# Designing a nanobody against a PTS EIIB type-3 domain

The starting design is a 126-residue nanobody with no settled placement on its target, a PTS EIIB type-3 domain-containing protein from the Terrabacteria group. All structures and outcomes here are computed rather than measured, and real binding may differ.

Target sequence, possibly one domain of the protein: MKKILIVCSGGMSSAIVEKALKTEADKKGVELEASAVGSPQAQDAIENNDWDMILVAPQVRNRFDTFKGYADKKGITIENIPPRDYSPLGGPHLLKLIEES

Starting nanobody: QVQLVETGGGLVQPGGSLRLSCTASGFTSSLFYMRWVRQAPGKGLEWLSGIMINDGETTYADSVKGRFTISRDNAKNTLYLQMNSLQPDDTAVYFCAARVQEYDPERGRPRLYNYWGQGTQVTVSS

The predicted pose of the binder on its target:
């Protein structure tokens, strides 16, 4: 099982993308656990948990280097979510990104 | 293939101390990050502490800061966890885990692979 953290700006779009990813994983029998936090909570979430991968929403990519600094201290893979994949239809591409990283 | 073997678990009284060891063997030249994670009965995995191999920088979960100390003997490829002031709720199986950076020729870039030990039981009880 992979544990995935999505760092986002909050609001409905992050919940929709998290659901799309989990729905696609369920359909393909891939075991993963996805969680989302807002940018202000990212440091605590990264520093106090053992994530397999961190995905950064387009809306907060200006802070990517900051989040990478936290992730690198723990050797956690971190990637930007392409804007085209941050949508209700992005589940398949997000899952592929996770499996291929 | 990397193998991780934990030792040093056992039964200890509240307030006591234990030192866990984790010896890595196999492809150890590309070790990137090592850490300790525990699983208490009926609970999920809890990350405790980690160390970056390249510079020795350590990190700790808030729950164990001041009581646990992570360290590594590079010559022996052995990771340690010194646990002090143990209490009954520290009872768990303790796992050593490593992230290894290996070149992936299919992708033409380095990738991180995760390896886990089989765990060692720590029981804190009167």
């Amino acid at each position: 099982m992979k544990k995935i953290l999505i760092v986002c700006s909050g609001g409905m779009s992050s919940a929709i993308v998290e659901k799309a990813l989990k729905t696609e994983a369920d359909k393909k029998g891939v075991e993963l656990e996805a969680s989302a936090v807002g940018s202000p909570q990212a440091q605590d979430a990264i520093e106090n948990n053992d994530w397999d991968m961190i995905l950064v929403a387009p809306q907060v990519r200006n802070r990517f280097d900051t989040f990478k600094g936290y992730a690198d201290k723990k050797g956690i893979t971190i990637e930007n979510i392409p804007p085209r994949d941050y949508s209700p239809l992005g589940g398949p591409h997000l899952l592929k990104l996770i499996e291929e990283s | 293939q990397v193998q991780l073997v934990e030792t040093g678990g056992g039964l200890v009284q509240p307030g006591g101390s234990l030192r866990l060891s984790c010896t890595a063997s196999g492809f150890t030249s590309s070790l990137f990050y090592m850490r300790w994670v525990r699983q208490a009965p009926g609970k999920g995995l809890e990350w405790l502490s980690g160390i970056m191999i390249n510079d020795g920088e350590t990190t700790y979960a808030d729950s164990v800061k001041g009581r646990f100390t992570i360290s590594r003997d590079n010559a022996k490829n052995t990771l340690y966890l010194q646990m002090n002031s143990l209490q009954p709720d520290d009872t768990a199986v303790y796992f050593c885990a490593a992230r290894v950076q290996e070149y992936d020729p299919e992708r033409g870039r380095p990738r991180l692979y995760n390896y886990w030990g089989q765990g060692t039981q720590v029981t804190v009880s009167s």

Numbering runs sequentially along each chain, without an antibody scheme. Every change is in the binder, and each mutant is built from and compared with the incumbent, the best design so far.

## The binder's CDR loops

We begin with R35Y/R99L/N114R, which alters Arg35 in CDR1 and Arg99 and Asn114 in CDR3, none with assignable contacts. What it produces is weaker predicted binding. The placement remains uncertain, so no contact explains the loss.

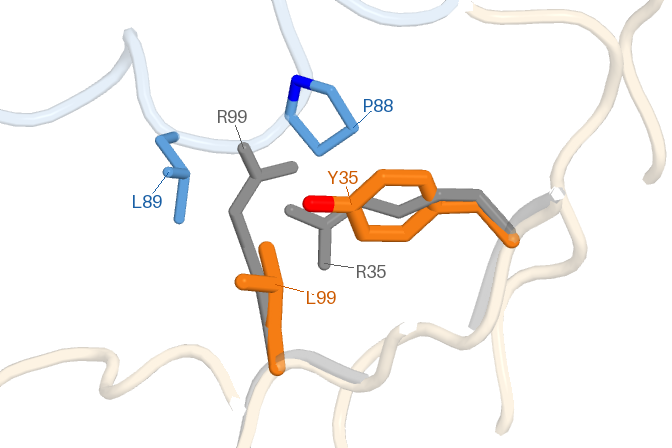
R99L and R35Y near target Pro88 and Leu89, with the old binder laid onto the new pose (old side chains gray, new ones orange, target residues blue). Throughout, dashed lines are the polar contacts of just the one model drawn; the text counts only contacts that most of the models share.

D55S/E106R removes acidic side chains from CDR2 and CDR3, neither with a known partner. Set against the incumbent, this mutant is modelled as a weaker binder. It too lacks a reliable position, and the two effects cannot be separated.

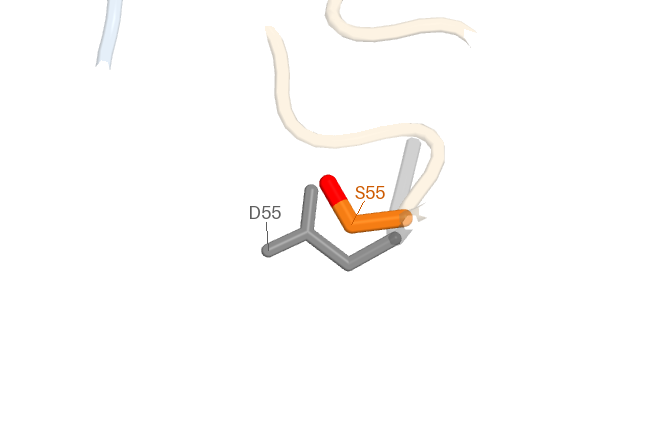
D55S, with no target residue near enough to draw.

R35P/R111N replaces arginines in CDR1 and CDR3 whose contacts are undefined. Expected affinity is compromised. Proline may strain the strand around position 35, but without a trustworthy complex this is conjecture.

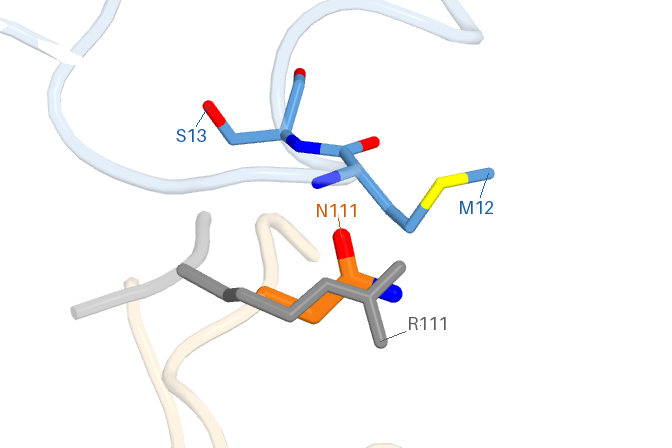
R111N near target Met12 and Ser13, with the old binder laid onto the new pose.

Y33Q/T59E removes a CDR1 ring and adds a CDR2 charge, again at positions without established partners. The thing to know is that it weakens the predicted interaction. No dependable arrangement emerges to show why.

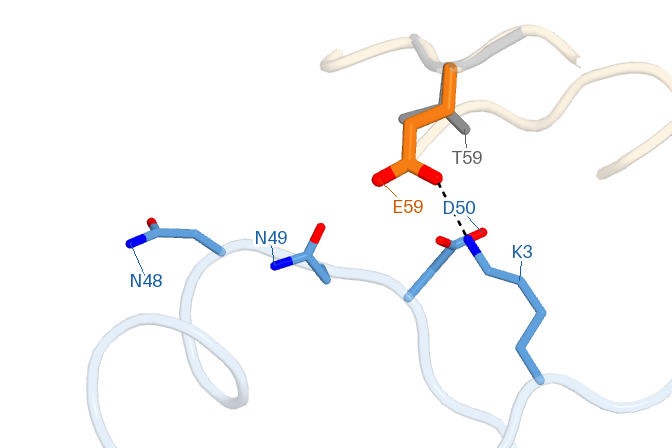
T59E near target Lys3, Asn48, Asn49 and Asp50, with the old binder laid onto the new pose.

T59Q/R99F lengthens binder Thr59 and swaps Arg99 for an aromatic residue, neither having defined contacts. The result is weaker computed binding. Docking is still unresolved, and the starting design remains the incumbent.

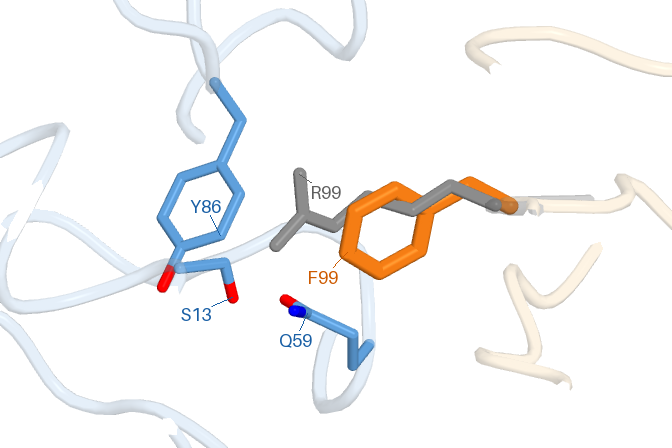
R99F near target Ser13, Gln59 and Tyr86, with the old binder laid onto the new pose.

E57Y exchanges a CDR2 glutamate, also without an assignable partner, for tyrosine. Against the incumbent, this mutant is a stronger predicted binder, and it is carried forward. The nanobody now takes a definite position, with Tyr57 resting against Lys73 in a target helix. A broad ring probably suits the hydrocarbon stem of that lysine better than glutamate does.

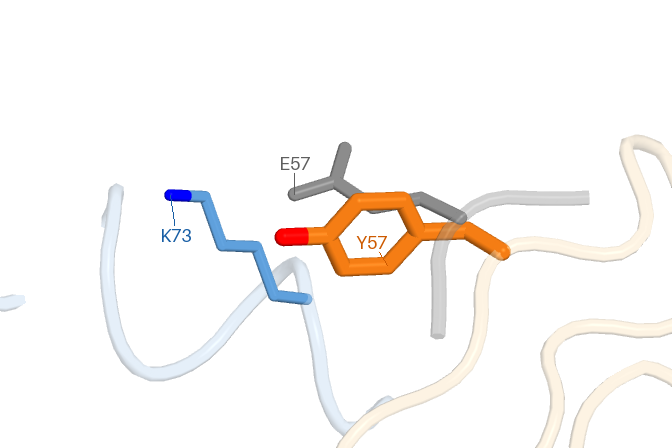
E57Y beside target Lys73.

## Around target Lys73 and Glu100

In M52E/R107K/N114K, binder Met52 starts against target Lys73 and Lys74, Arg107 forms a salt bridge with target Glu100, and Asn114 grazes target Asp52. Predicted affinity is severely compromised. The defined placement disappears, although each new charge looks complementary to its neighbours. One possible cause is the cost of stripping water from a glutamate where methionine had packed.

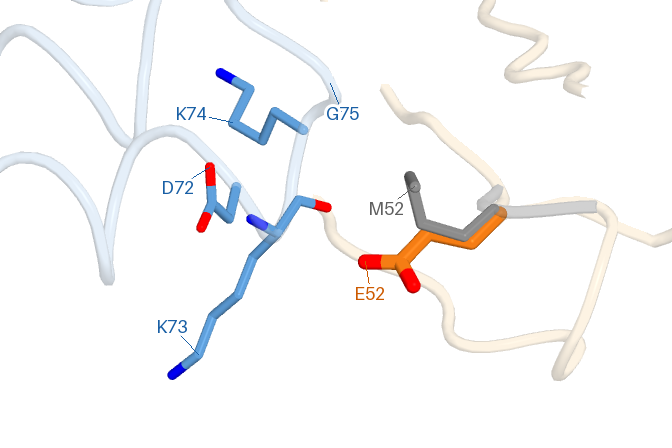
M52E laid onto the earlier pose, near target Asp72, Lys73, Lys74 and Gly75.

R111H alters a CDR3 arginine that hydrogen-bonds to the backbone of target Glu99 while lying near the like charge of target Lys2. The point to note is that it weakens the modelled interaction. The binder's position becomes uncertain, suggesting that arginine's reach and hydrogen bonding outweigh the nearby repulsion.

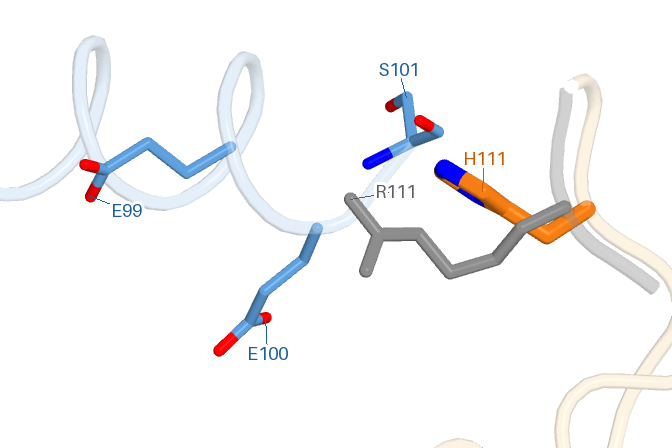
R111H near target Glu99, Glu100 and Ser101.

M52L/E106R changes the methionine lying on target Lys73 and Lys74, along with a glutamate that has no lasting contact. What it produces is tighter predicted binding, and both changes are kept. Leu52 sits against target Lys73, while Arg106 finds no steady partner. Leucine may preserve nonpolar packing with less flexibility, and arginine may suit the site's acidic residues from a distance, but neither is tested alone.

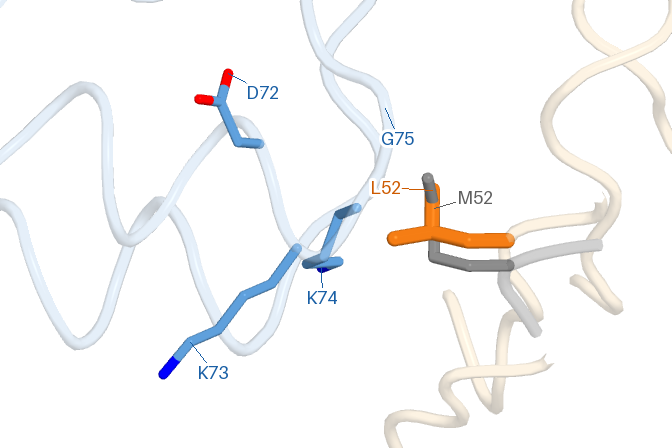
M52L near target Asp72, Lys73, Lys74 and Gly75.

R107Y/R109K/L112V reworks CDR3, where Arg107 now leans on target Glu100, Arg109 hydrogen-bonds to that residue's backbone, and Leu112 brushes target Thr77. Compared with the incumbent, this mutant is predicted to bind far more strongly, and it takes over. Tyr107 and Lys109 both pack against target Glu100, and Val112 lightly touches target Thr77 and Ser101. Elsewhere, binder Arg99 gains a hydrogen bond to the backbone of target Gly75, and binder Arg111 settles against target Ser101. The benefit may therefore come from a better fit of the whole loop.

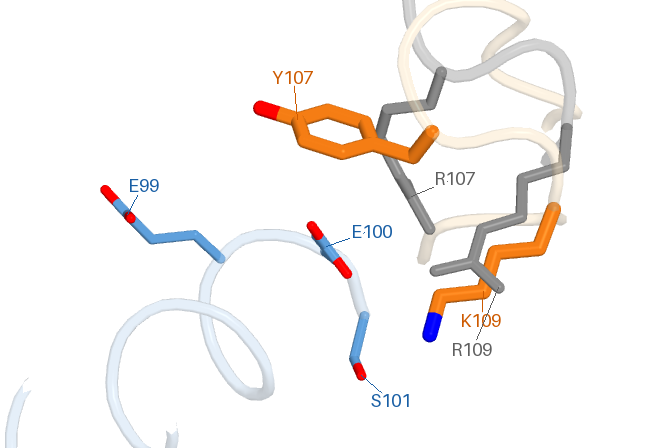
R107Y and R109K near target Glu99, Glu100 and Ser101.

Y57E/Y107R/V112Q replaces the tyrosines on target Lys73 and Glu100 and the valine skimming target Thr77 and Ser101. Expected affinity falls sharply. Glu57 and Arg107 keep the same packing partners, and new hydrogen bonds join Arg107 to the target's Glu100 backbone and Gln112 to target Thr77. However, binder Arg111 loses its packing on target Ser101 and its proximity to target Lys2. The extra hydrogen bonds apparently cannot repay the loss of aromatic surface and loop fit.

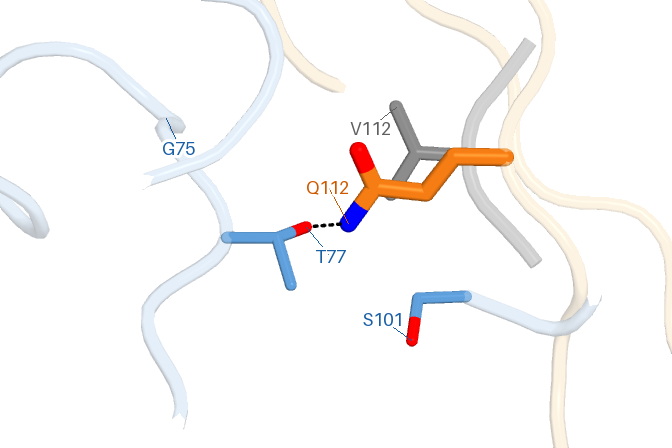
V112Q near target Gly75, Thr77 and Ser101.

## Around target Asp50, Asp52 and Gly75

F32Y/R35L/N114S involves Phe32, which rests on target Gly75, Arg35, which pairs with target Asp50, and Asn114, which now hydrogen-bonds to target Asp52. The thing to know is that it greatly weakens the predicted interaction. No reliable placement survives. Leucine cannot form the salt bridge, a plausible cause, though the added hydroxyl at 32 or the shorter serine could also contribute.

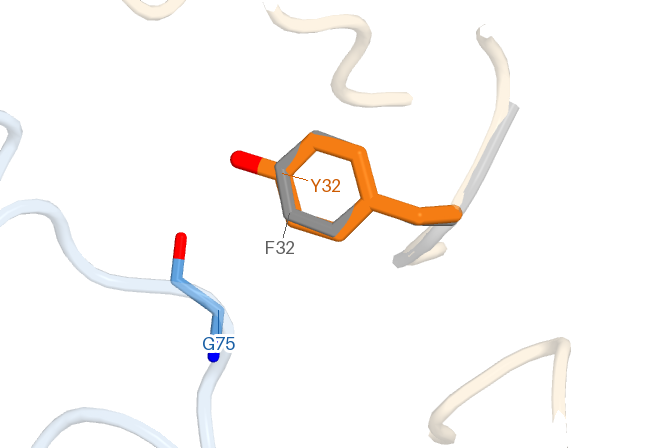
F32Y laid onto the earlier pose, beside target Gly75.

N54E puts a charge on a CDR2 position with no persistent target contact. What it produces is essentially unaltered predicted binding, and the incumbent stays. Glu54 also finds no partner, which probably explains the indifference.

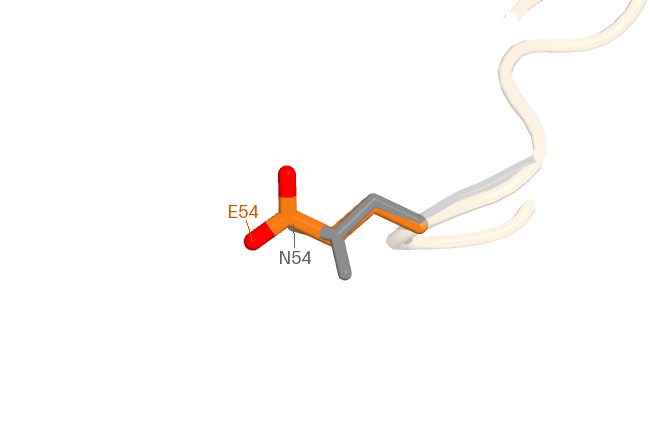
N54E, with no target residue near enough to draw.

R99G/R111S/N114I changes three CDR3 residues. Arg99 forms salt bridges with target Asp50 and Asp52, hydrogen-bonds to the target backbone at Trp51 and Gly75, and lies against that glycine. Arg111 bonds to the backbone of target Glu99 and covers target Glu100 and Ser101, while Asn114 bonds to target Asp52. Set against the incumbent, this mutant is a far weaker binder in the model. It has no dependable position, presumably because the replacements cannot rebuild this polar network.

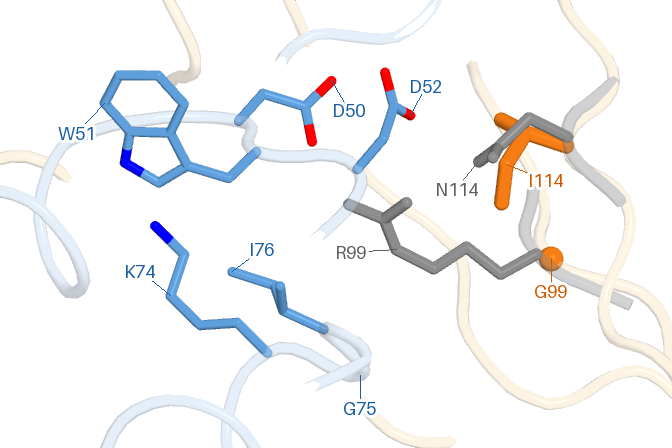
R99G and N114I laid onto the earlier pose, near target Asp50, Trp51, Asp52 and Gly75.

## The CDR2 and CDR3 flanks

T59Q, now on its own, lengthens a threonine that sits against target Lys74. Predicted affinity is compromised. Gln59 makes only glancing contact with target Glu47, Lys73 and Lys74. Binder Arg99 trades its salt bridge with target Asp52 for a bond to the target's Lys74 backbone, binder Lys109 stops packing against target Glu100, and binder Val37 meets target Asp50. Compact, branched threonine seems to fit here better than a longer, flexible side chain.

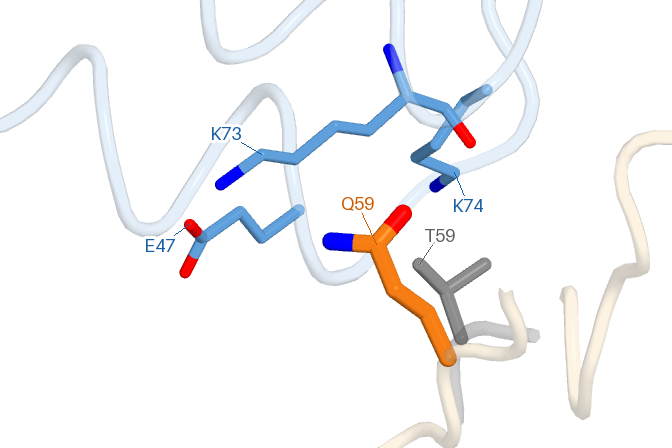
T59Q near target Glu47, Lys73 and Lys74.

L52H/K109H/R111L replaces the leucine on target Lys73, the lysine on target Glu100, and the arginine bonded to the backbone of target Glu99. The point to note is that it greatly weakens the computed interaction. His52 keeps its packing and adds hydrogen bonds to the target backbone at Asp72 and Lys73, but His109 scarcely reaches target Glu100. Leu111 packs without the hydrogen bond, and binder Asp62 loses its backbone hydrogen bond with target Asn48. Losing Arg111 is a likely contributor, given R111H.

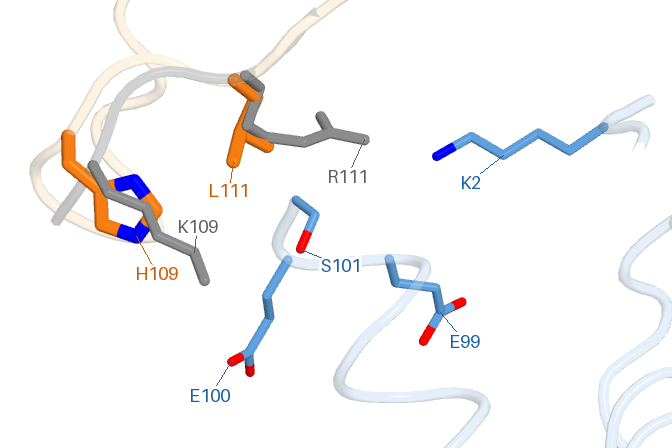
R111L and K109H near target Lys2, Glu99, Glu100 and Ser101.

In D55S/Q101R/P110Y, binder Asp55 and Gln101 have no steady partners, and Pro110 just brushes target Glu100. What it produces is tighter predicted binding, and all three changes are kept. None of the new residues holds a target contact. Binder Lys109 gains a salt bridge with target Glu100, perhaps because removing the adjacent proline lets the loop adjust. Binder Arg99 again trades target Asp52 for the Lys74 backbone, so that exchange alone is unlikely to explain the T59Q result.

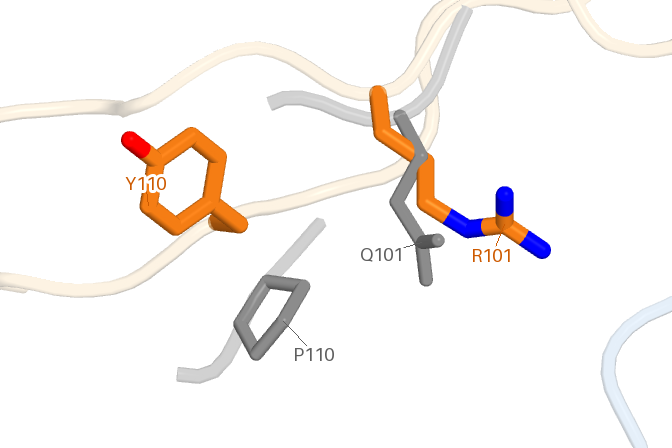
P110Y and Q101R, with no target residue near enough to draw.

## The whole interface

The best design is this last mutant, carrying M52L/D55S/E57Y/Q101R/E106R/R107Y/R109K/P110Y/L112V. It is predicted to bind far better than the start, with a confidently modelled interface.

Final sequence: QVQLVETGGGLVQPGGSLRLSCTASGFTSSLFYMRWVRQAPGKGLEWLSGILINSGYTTYADSVKGRFTISRDNAKNTLYLQMNSLQPDDTAVYFCAARVREYDPRYGKYRVYNYWGQGTQVTVSS

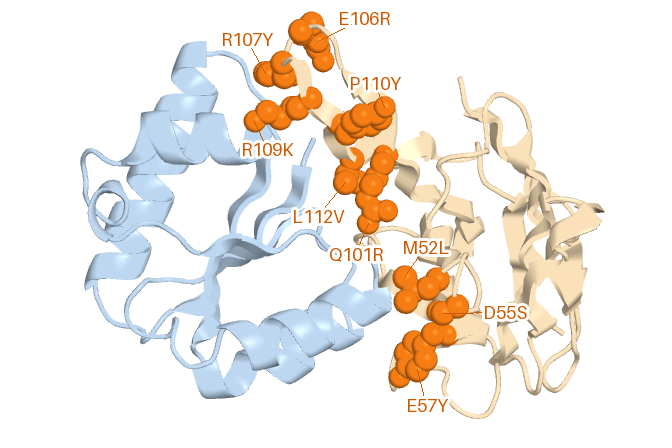
The final complex, with the target pale blue, the binder pale orange, and side chains that differ from the start as orange spheres.

The predictions favor positive charges and hydrogen-bond donors facing the target's acidic patch: binder Arg35 and Arg99 at target Asp50, and binder Asn114 at target Asp52. Along target Lys73, Lys74 and Gly75, they favor packing, with aromatic rings at binder positions 32, 33 and 57, a nonpolar residue at 52 and compact threonine at 59. The binder's framework Trp47, never varied, adds packing against target Asn48 through Asp50 and Lys74. At the target's C-terminal end, they favor binder Tyr107 and Lys109 against target Glu100, with binder Arg111 reaching the backbone of target Glu99.

The same predictions argue against replacing the binder's arginines at 35, 99 and 111, although only the last is tested alone. They also discourage placing glutamate at 52 or 57 merely because a target lysine is near, and giving up well-fitted packing simply to add hydrogen bonds.